The target is a Rieske domain-containing protein from Acidobacteriota, possibly a single domain of a longer chain. The binder is a nanobody of 126 residues, numbered sequentially rather than by an antibody scheme.

Target sequence: MADFVKVADVSEVGPGSVKQITAKGKVIALCNVGGKFYALDNVCVHRGGPLSEGYLDGNKLECPWHAWQYDVHTGAVTFNPSAKVATYEVKVEGSEVLVAV

Starting nanobody: EVQLQASGGGLVQAGGSLRLSCAASGRSFDELTMAWFRQAPGKEREFVTAIGPEYDLTSYTDSVKGRFTISRDNAKNTVYLEMNSLKPEDTAVYYCATAERLGLFGLRNAERVEYWGQGTQVTVSS

Predicted complex (target, then binder):
Amino acid sequence: MADFVKVADVSEVGPGSVKQITAKGKVIALCNVGGKFYALDNVCVHRGGPLSEGYLDGNKLECPWHAWQYDVHTGAVTFNPSAKVATYEVKVEGSEVLVAV
Amino acid sequence: EVQLQASGGGLVQAGGSLRLSCAASGRSFDELTMAWFRQAPGKEREFVTAIGPEYDLTSYTDSVKGRFTISRDNAKNTVYLEMNSLKPEDTAVYYCATAERLGLFGLRNAERVEYWGQGTQVTVSS
């Protein structure tokens, strides 16, 4: 059974921003898309680039190394949906962001 | 550690076409996202288009969509900008640009560019 772990305050990750967090040894890209939070595994499937160091455009997160783009809802690579990273459930309680790991 | 050389500018009548080239030095060209920016007189540099290193993923500013095409030739370490249906509003100095470890979204912001080419002047007469 996955446990929700507090990973950030809402104020730490503004709209349109990505932050690297670690929960139970998993390195995660925490994305704020218009006030909704999404959590993706941080390791790009291509060559391991850190997704948290990339930029968002709407619902897409781009790896900074080779510009592979991920749908933040599904973790899928936009031009090849059979390639994906893990996603994690996120909830907000008060001012706290929690991720299920 | 990246050097960029842009060329191909010139004077053209409205409705005309030009092809810009940007030759890059370095063996890492095939891992770089490449971009074109332009600067009109009295204005700040603005993003025009970018192309990623793989799968030819591209991004265009709205004002050039359907008229400009970015492409790359990794064997020649060169990025191209084919400009069609040129308008007087396209008159500017055009710069190629890149940065290590930035993609299409990151390179839209000129402040994040690490390497600029010399500009090439494009002038579109009415």

The site on the target combines strand residues (Tyr55, Leu56, Asp57, Lys60, Glu62, Ala67, Trp68, Gln69) with loop residues (His46, Arg47, Pro64, Trp65, His66, Phe79). Nothing here has been measured: every structure and every effect on binding is a computed prediction. Each mutant is compared with the parent sequence, the best design up to that point.

## Arginine at 57, valine at 106

Assume L57R/G106V were introduced. Is binding predicted to drop? Yes, and steeply. In the parent, Leu57 of CDR2 rests against the target's Phe79, and Gly106 of CDR3 grazes the target's Tyr55 and Glu62. The mutant cannot be placed reliably on the target. A charge beside the phenyl ring or a branched side chain replacing glycine could each be responsible.

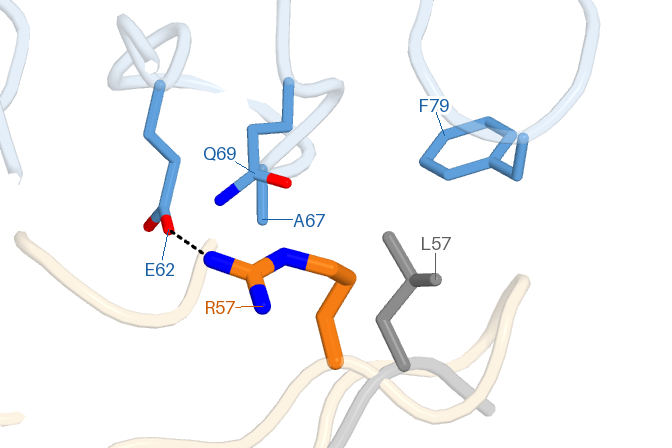
L57R near the target's Glu62, Ala67, Gln69 and Phe79, with the old side chain gray, the new one orange and target residues blue. Here and below, any dashes link polar atoms that lie close in one sampled model; the description keeps to bonds found in a majority of the models.

## Arginine at 105

What is your best estimate: does F105R strengthen, weaken or preserve binding? It weakens it greatly, by this estimate. Phe105 of CDR3 lies across the target's Tyr55, Leu56, Asp57, Lys60, Glu62 and Gln69, and makes a backbone hydrogen bond to Glu62. With arginine, no dependable binding mode emerges. Despite its acidic residues, this patch seems to suit a flat, nonpolar ring better than a flexible cation.

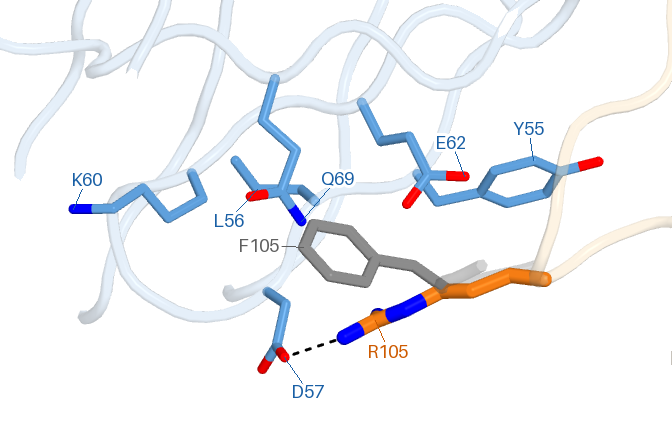
F105R among the target's Tyr55, Leu56, Asp57, Lys60, Glu62 and Gln69.

## Tyrosine at 57

If we make L57Y, do we lose affinity? No, predicted affinity is about the same. The binder's Leu57 meets the target's Phe79, while tyrosine also reaches Ala67, Trp68 and Gln69. There is evidently room for a ring, but the wider contact brings no clear gain, so leucine stays.

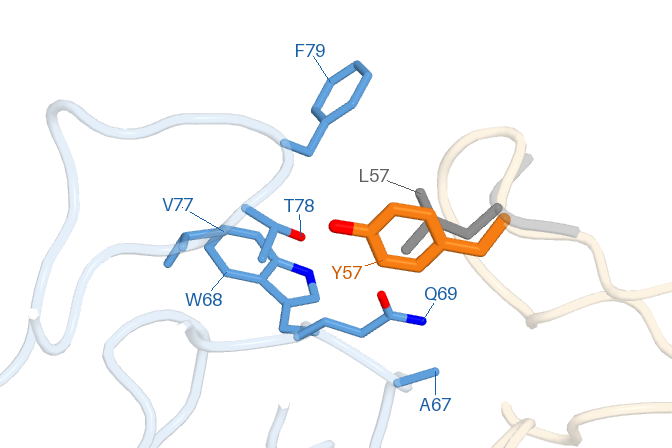
L57Y beside the target's Ala67, Trp68, Gln69 and Phe79.

## Phenylalanine at 101, histidine at 105

Does R101F/F105H raise, lower or preserve binding? It lowers predicted binding sharply. The parent's Arg101, in CDR3, leans on the target's Trp65, and Phe105 covers the strand patch. The mutant's placement is uncertain. Histidine is smaller and more polar than phenylalanine and may cover that patch poorly, though the change at 101 could also contribute.

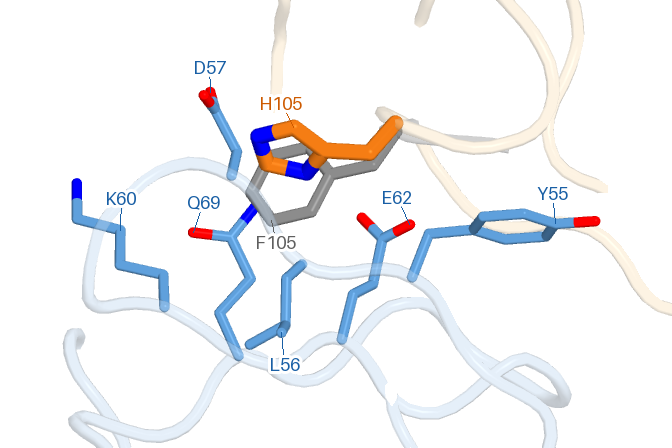
F105H, laid onto the parent's pose, with the target's Tyr55, Leu56, Asp57, Lys60, Glu62 and Gln69.

## Aspartate at 33, phenylalanine at 55

Assume T33D/Y55F were introduced. Is binding predicted to drop? Yes, by a wide margin. Thr33 of CDR1 brushes the target's Ala67, and the binder's Tyr55, in CDR2, sits against the target's Trp68 and Phe79. The mutant yields no trustworthy complex. Phenylalanine only removes a hydroxyl, whereas aspartate puts a charge near a nonpolar residue. That makes T33D a plausible cause, but it is not tested alone.

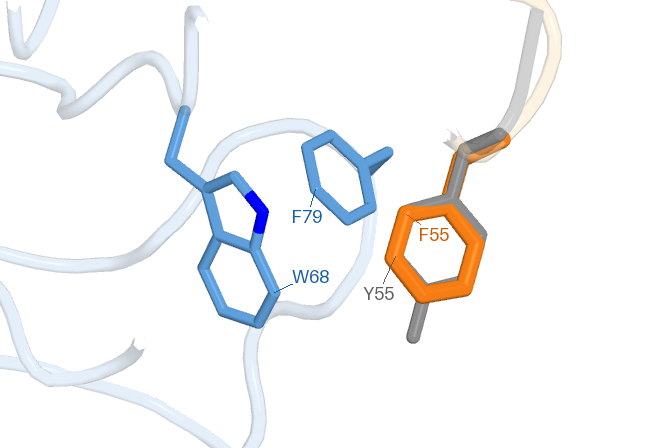
Y55F next to the target's Trp68 and Phe79.

## Glutamine at 101, isoleucine at 104

Would you estimate that R101Q/L104I strengthens, weakens or preserves binding? It roughly preserves it, by this estimate, and the parent is retained. The binder's Gln101 still meets the target's Trp65, so that contact does not require a positive charge. Ile104 keeps Leu104's backbone hydrogen bond to the target's Glu62. Elsewhere, the binder's Leu57 gains contact with the target's Ala67, while its Glu31 leaves the target's His66.

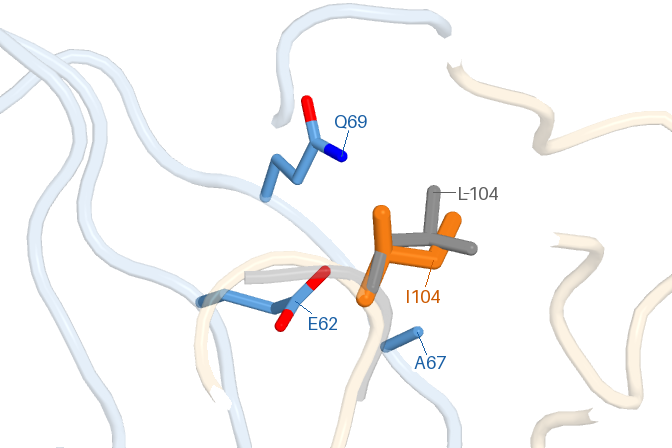
L104I near the target's Glu62, Ala67 and Gln69.

## Aspartate at 54, glycine at 101

If we make E54D/R101G, do we lose affinity? Yes, predicted affinity falls a long way. Glu54 of CDR2 hydrogen-bonds to the target's His46, and the binder's Arg101 lies against the target's Trp65. The mutant has no well-defined position. Both mutations shorten side chains: aspartate may fall short of His46, and glycine has nothing to lay against Trp65.

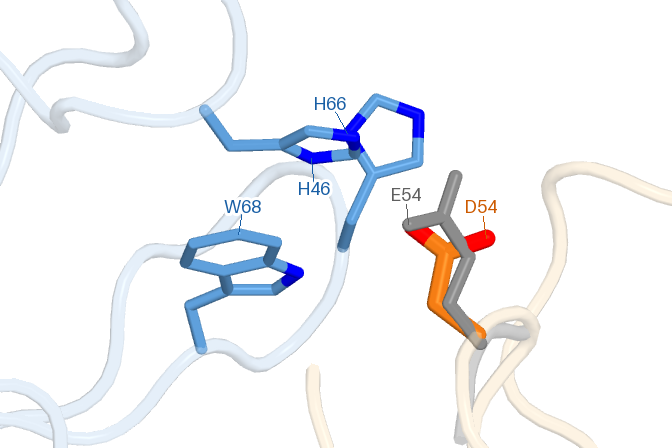
E54D with the target's His46, His66 and Trp68.

## Tryptophan at 105, alanine at 106

Does F105W/G106A raise, lower or preserve binding? It lowers it substantially in the prediction. Both mutations add bulk where the binder's Phe105 and Gly106 approach the target's Tyr55 and Glu62, and no convincing complex results. The indole may be too large, or the loop may need glycine's backbone freedom.

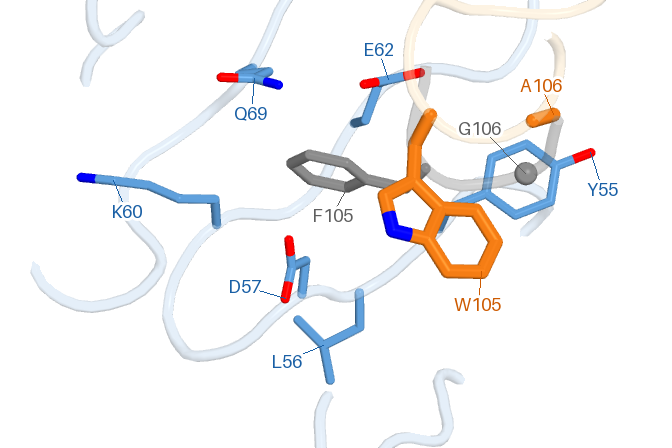
F105W/G106A against the target's Tyr55, Leu56, Asp57, Lys60, Glu62 and Gln69.

## Phenylalanine at 102

Assume L102F were introduced. Is binding predicted to drop? Yes, heavily. Leu102 of CDR3 touches the target's Tyr55, and its main chain hydrogen-bonds to that of the target's Pro64. With phenylalanine, the binding geometry becomes uncertain. A rigid ring probably fits badly where the two backbones come so close.

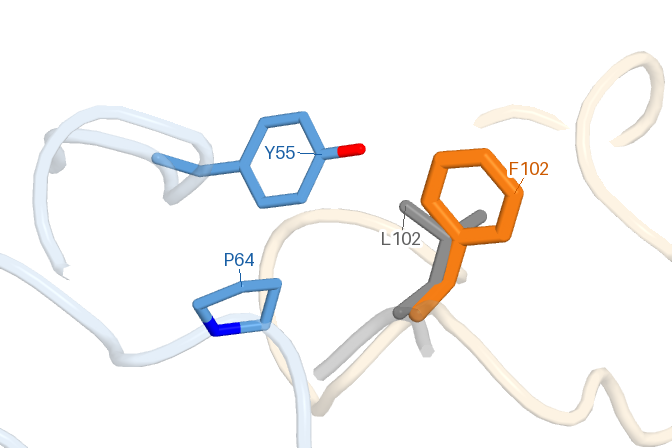
L102F beside the target's Tyr55 and Pro64.

## Leucine at 53

By your best estimate, does P53L strengthen, weaken or preserve binding? The estimate is much weaker binding. Pro53 of CDR2 sits against the target's His66, and the leucine mutant cannot be positioned with any assurance. Proline is compact and restricts the backbone, so it may both fit the histidine and hold the loop in shape.

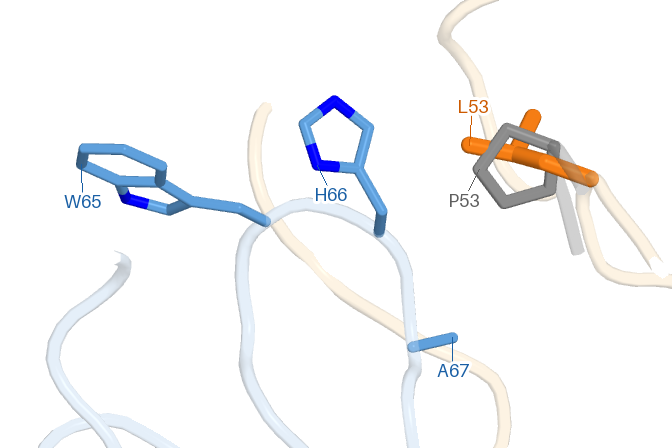
P53L near the target's Trp65, His66 and Ala67.

## Histidine at 55, glycine at 101

If we make Y55H/R101G, do we lose affinity? Yes, the predicted loss is large. The binder's His55 keeps tyrosine's contacts with the target's Trp68 and Phe79. Gly101, however, gives up the target's Trp65 and only skims Pro64, and the binder's Glu31 parts from the target's His66. Uncovering Trp65 is a likely cost, although a contribution from His55 cannot be excluded.

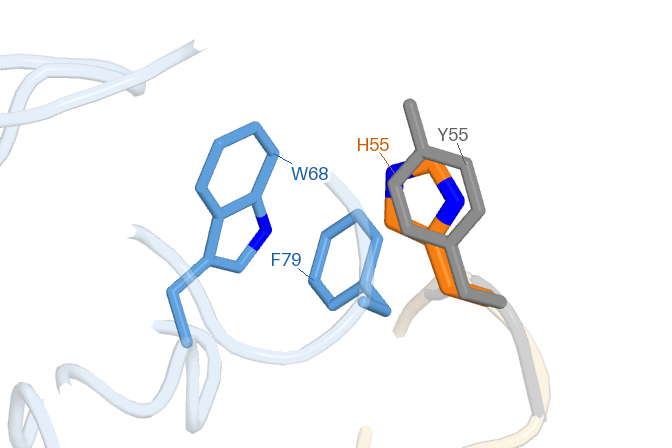
Y55H beside the target's Trp68 and Phe79.

## Histidine at 101, isoleucine at 102

Does R101H/L102I raise, lower or preserve binding? It raises predicted binding, and this mutant becomes the parent sequence. The binder's His101 takes over the contact with the target's Trp65, where a ring may sit well against the indole. Ile102 keeps the main-chain bond to the target's Pro64 but loses leucine's contact with its Tyr55.

The binder's Leu57 gains the target's Ala67 and its Glu31 loses the target's His66, but R101Q/L104I produces the same shifts without benefit. The gain belongs to the pair of mutations, since neither is tested alone.

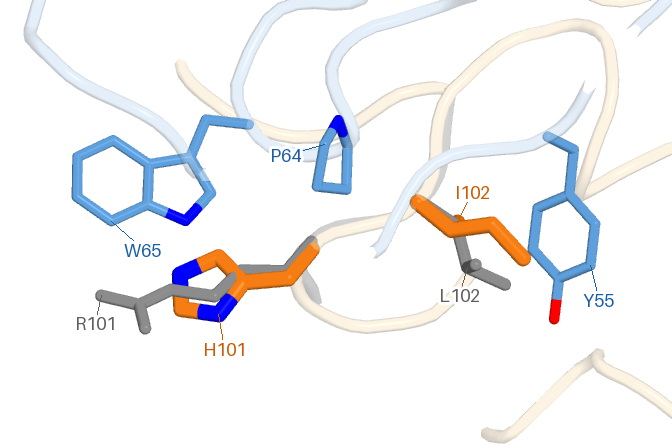
R101H/L102I with the target's Tyr55, Pro64 and Trp65.

## Tyrosine at 104

Assume L104Y were introduced into this parent. Is binding predicted to drop? Yes, severely. The backbone bond from the binder's residue 104 to the target's Glu62 survives. The binder's Glu54 settles against the target's His46, while its Leu57 leaves the target's Ala67. These small shifts do not explain so large a fall, though the bulky ring may strain the loop.

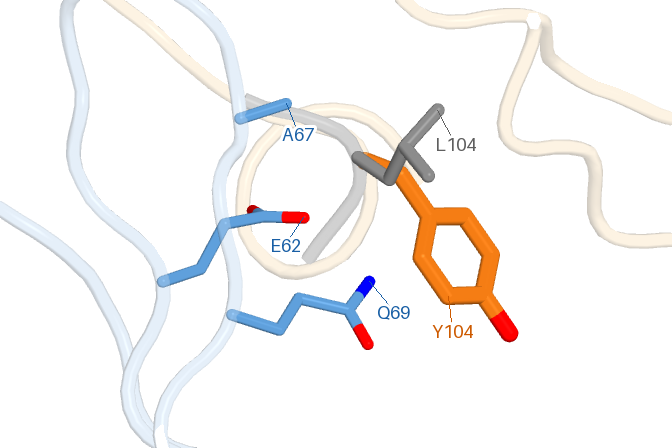
L104Y near the target's Glu62, Ala67 and Gln69.

## Valine at 104, serine at 106

Would you expect L104V/G106S to strengthen, weaken or preserve binding? It is expected to weaken it considerably. The binder's Leu104 and Gly106 flank Phe105 beside the target's Glu62, and the mutant finds no reliable fit. Valine may be too short, but every mutant so far that replaces Gly106 has fared badly, always alongside another mutation.

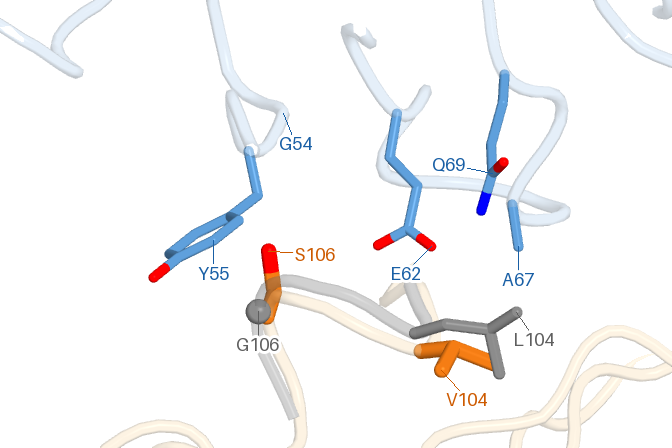
L104V/G106S with the target's Gly54, Tyr55, Glu62, Ala67 and Gln69.

## Serine at 52, isoleucine at 56

If we make G52S/D56I, do we lose affinity? No, we are predicted to gain it, and both mutations enter the parent sequence. Neither Gly52 nor Asp56 of CDR2 holds a lasting contact with the target. Ser52 now lightly touches the target's His66 and Ala67, and Ile56 rests on its Phe79, while the binder's Leu57 loses Ala67. Trading a carboxylate for a hydrocarbon beside a phenyl ring plausibly helps, though serine may share the credit.

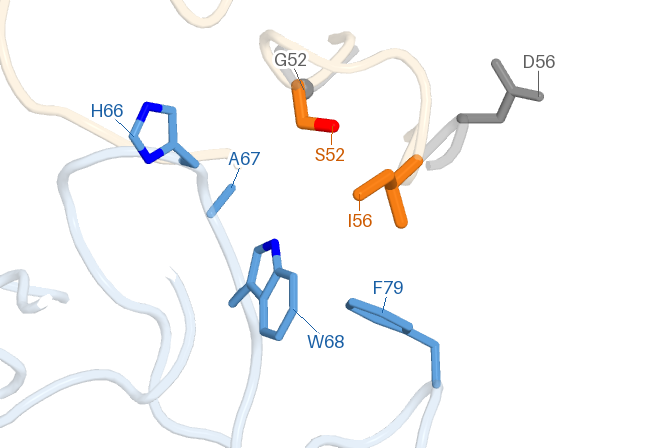
G52S/D56I near the target's His66, Ala67, Trp68 and Phe79.

## Alanine at 55

Does Y55A raise, lower or preserve binding? It raises predicted binding, and alanine is carried forward. In this parent, the binder's Tyr55 no longer keeps a consistent hold on the target, and alanine has none either. The changes appear elsewhere: the binder's Glu31 returns to the target's His66, and its Glu54 gains a hydrogen bond to the target's Trp68. Removing an idle ring may let neighboring residues settle, an effect that need not hold in the starting design.

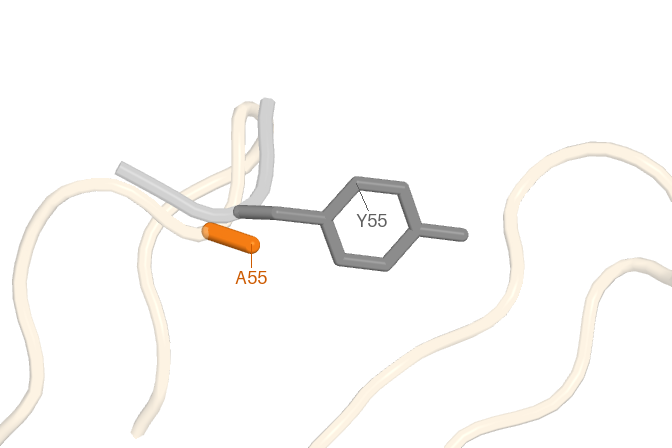
Y55A, with no target residue close enough to be drawn.

## Aspartate at 52

Assume S52D were introduced. Is binding predicted to drop? Yes, it is predicted to drop, so serine stays. The binder's Asp52 grazes the target's His66 and Ala67 just as serine does, so the contacts do not explain the loss. A carboxylate here may shed water without finding a partner in return.

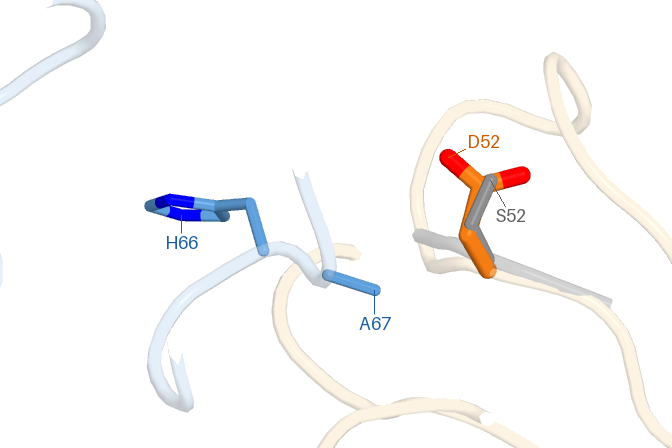
S52D beside the target's His66 and Ala67.

## What the target wants

The best design carries G52S/Y55A/D56I/R101H/L102I. It is predicted to bind far better than the starting nanobody, and its interface is modelled with confidence.

Final nanobody: EVQLQASGGGLVQAGGSLRLSCAASGRSFDELTMAWFRQAPGKEREFVTAISPEAILTSYTDSVKGRFTISRDNAKNTVYLEMNSLKPEDTAVYYCATAEHIGLFGLRNAERVEYWGQGTQVTVSS

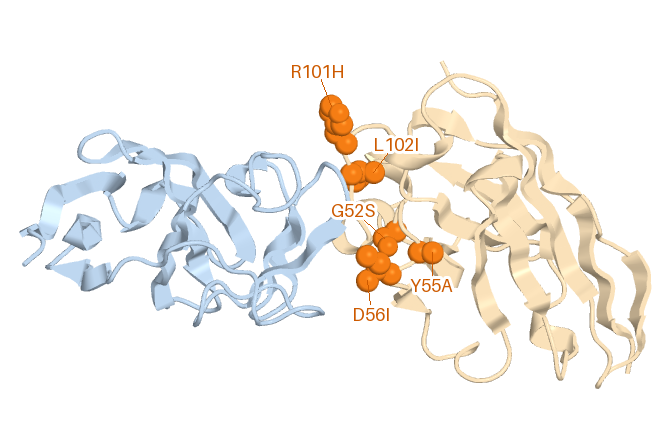
The final complex, with the target pale blue, the binder pale orange and the side chains that differ from the start as orange spheres.

In CDR3, the predictions favor phenylalanine at 105, spread over the target's strand patch. Backbone hydrogen bonds run from the binder's 104 and 105 to the target's Glu62, and from 102 to its Pro64. Aliphatic residues suit this stretch: leucine or isoleucine at 104, and isoleucine at 102 paired with histidine at 101 against the target's Trp65. The binder's Arg108 forms a salt bridge with the target's Asp57, and its Arg112 lies against and hydrogen-bonds to the target's Tyr55, although neither arginine is varied.

In CDR2, they favor nonpolar side chains at 56 and 57 around the target's Phe79, a small uncharged residue at 52 and, with those in place, alanine at 55. The binder's Pro53 and Glu31 of CDR1 meet the target's His66, while its Glu54 hydrogen-bonds to the target's His46 and Trp68.

The predictions argue against arginine at 105, phenylalanine at 102, tyrosine at 104, leucine at 53 and aspartate at 52. Other replacements of Phe105, any replacement of Gly106, and glycine at 101 also look risky, though that evidence comes only from double mutants.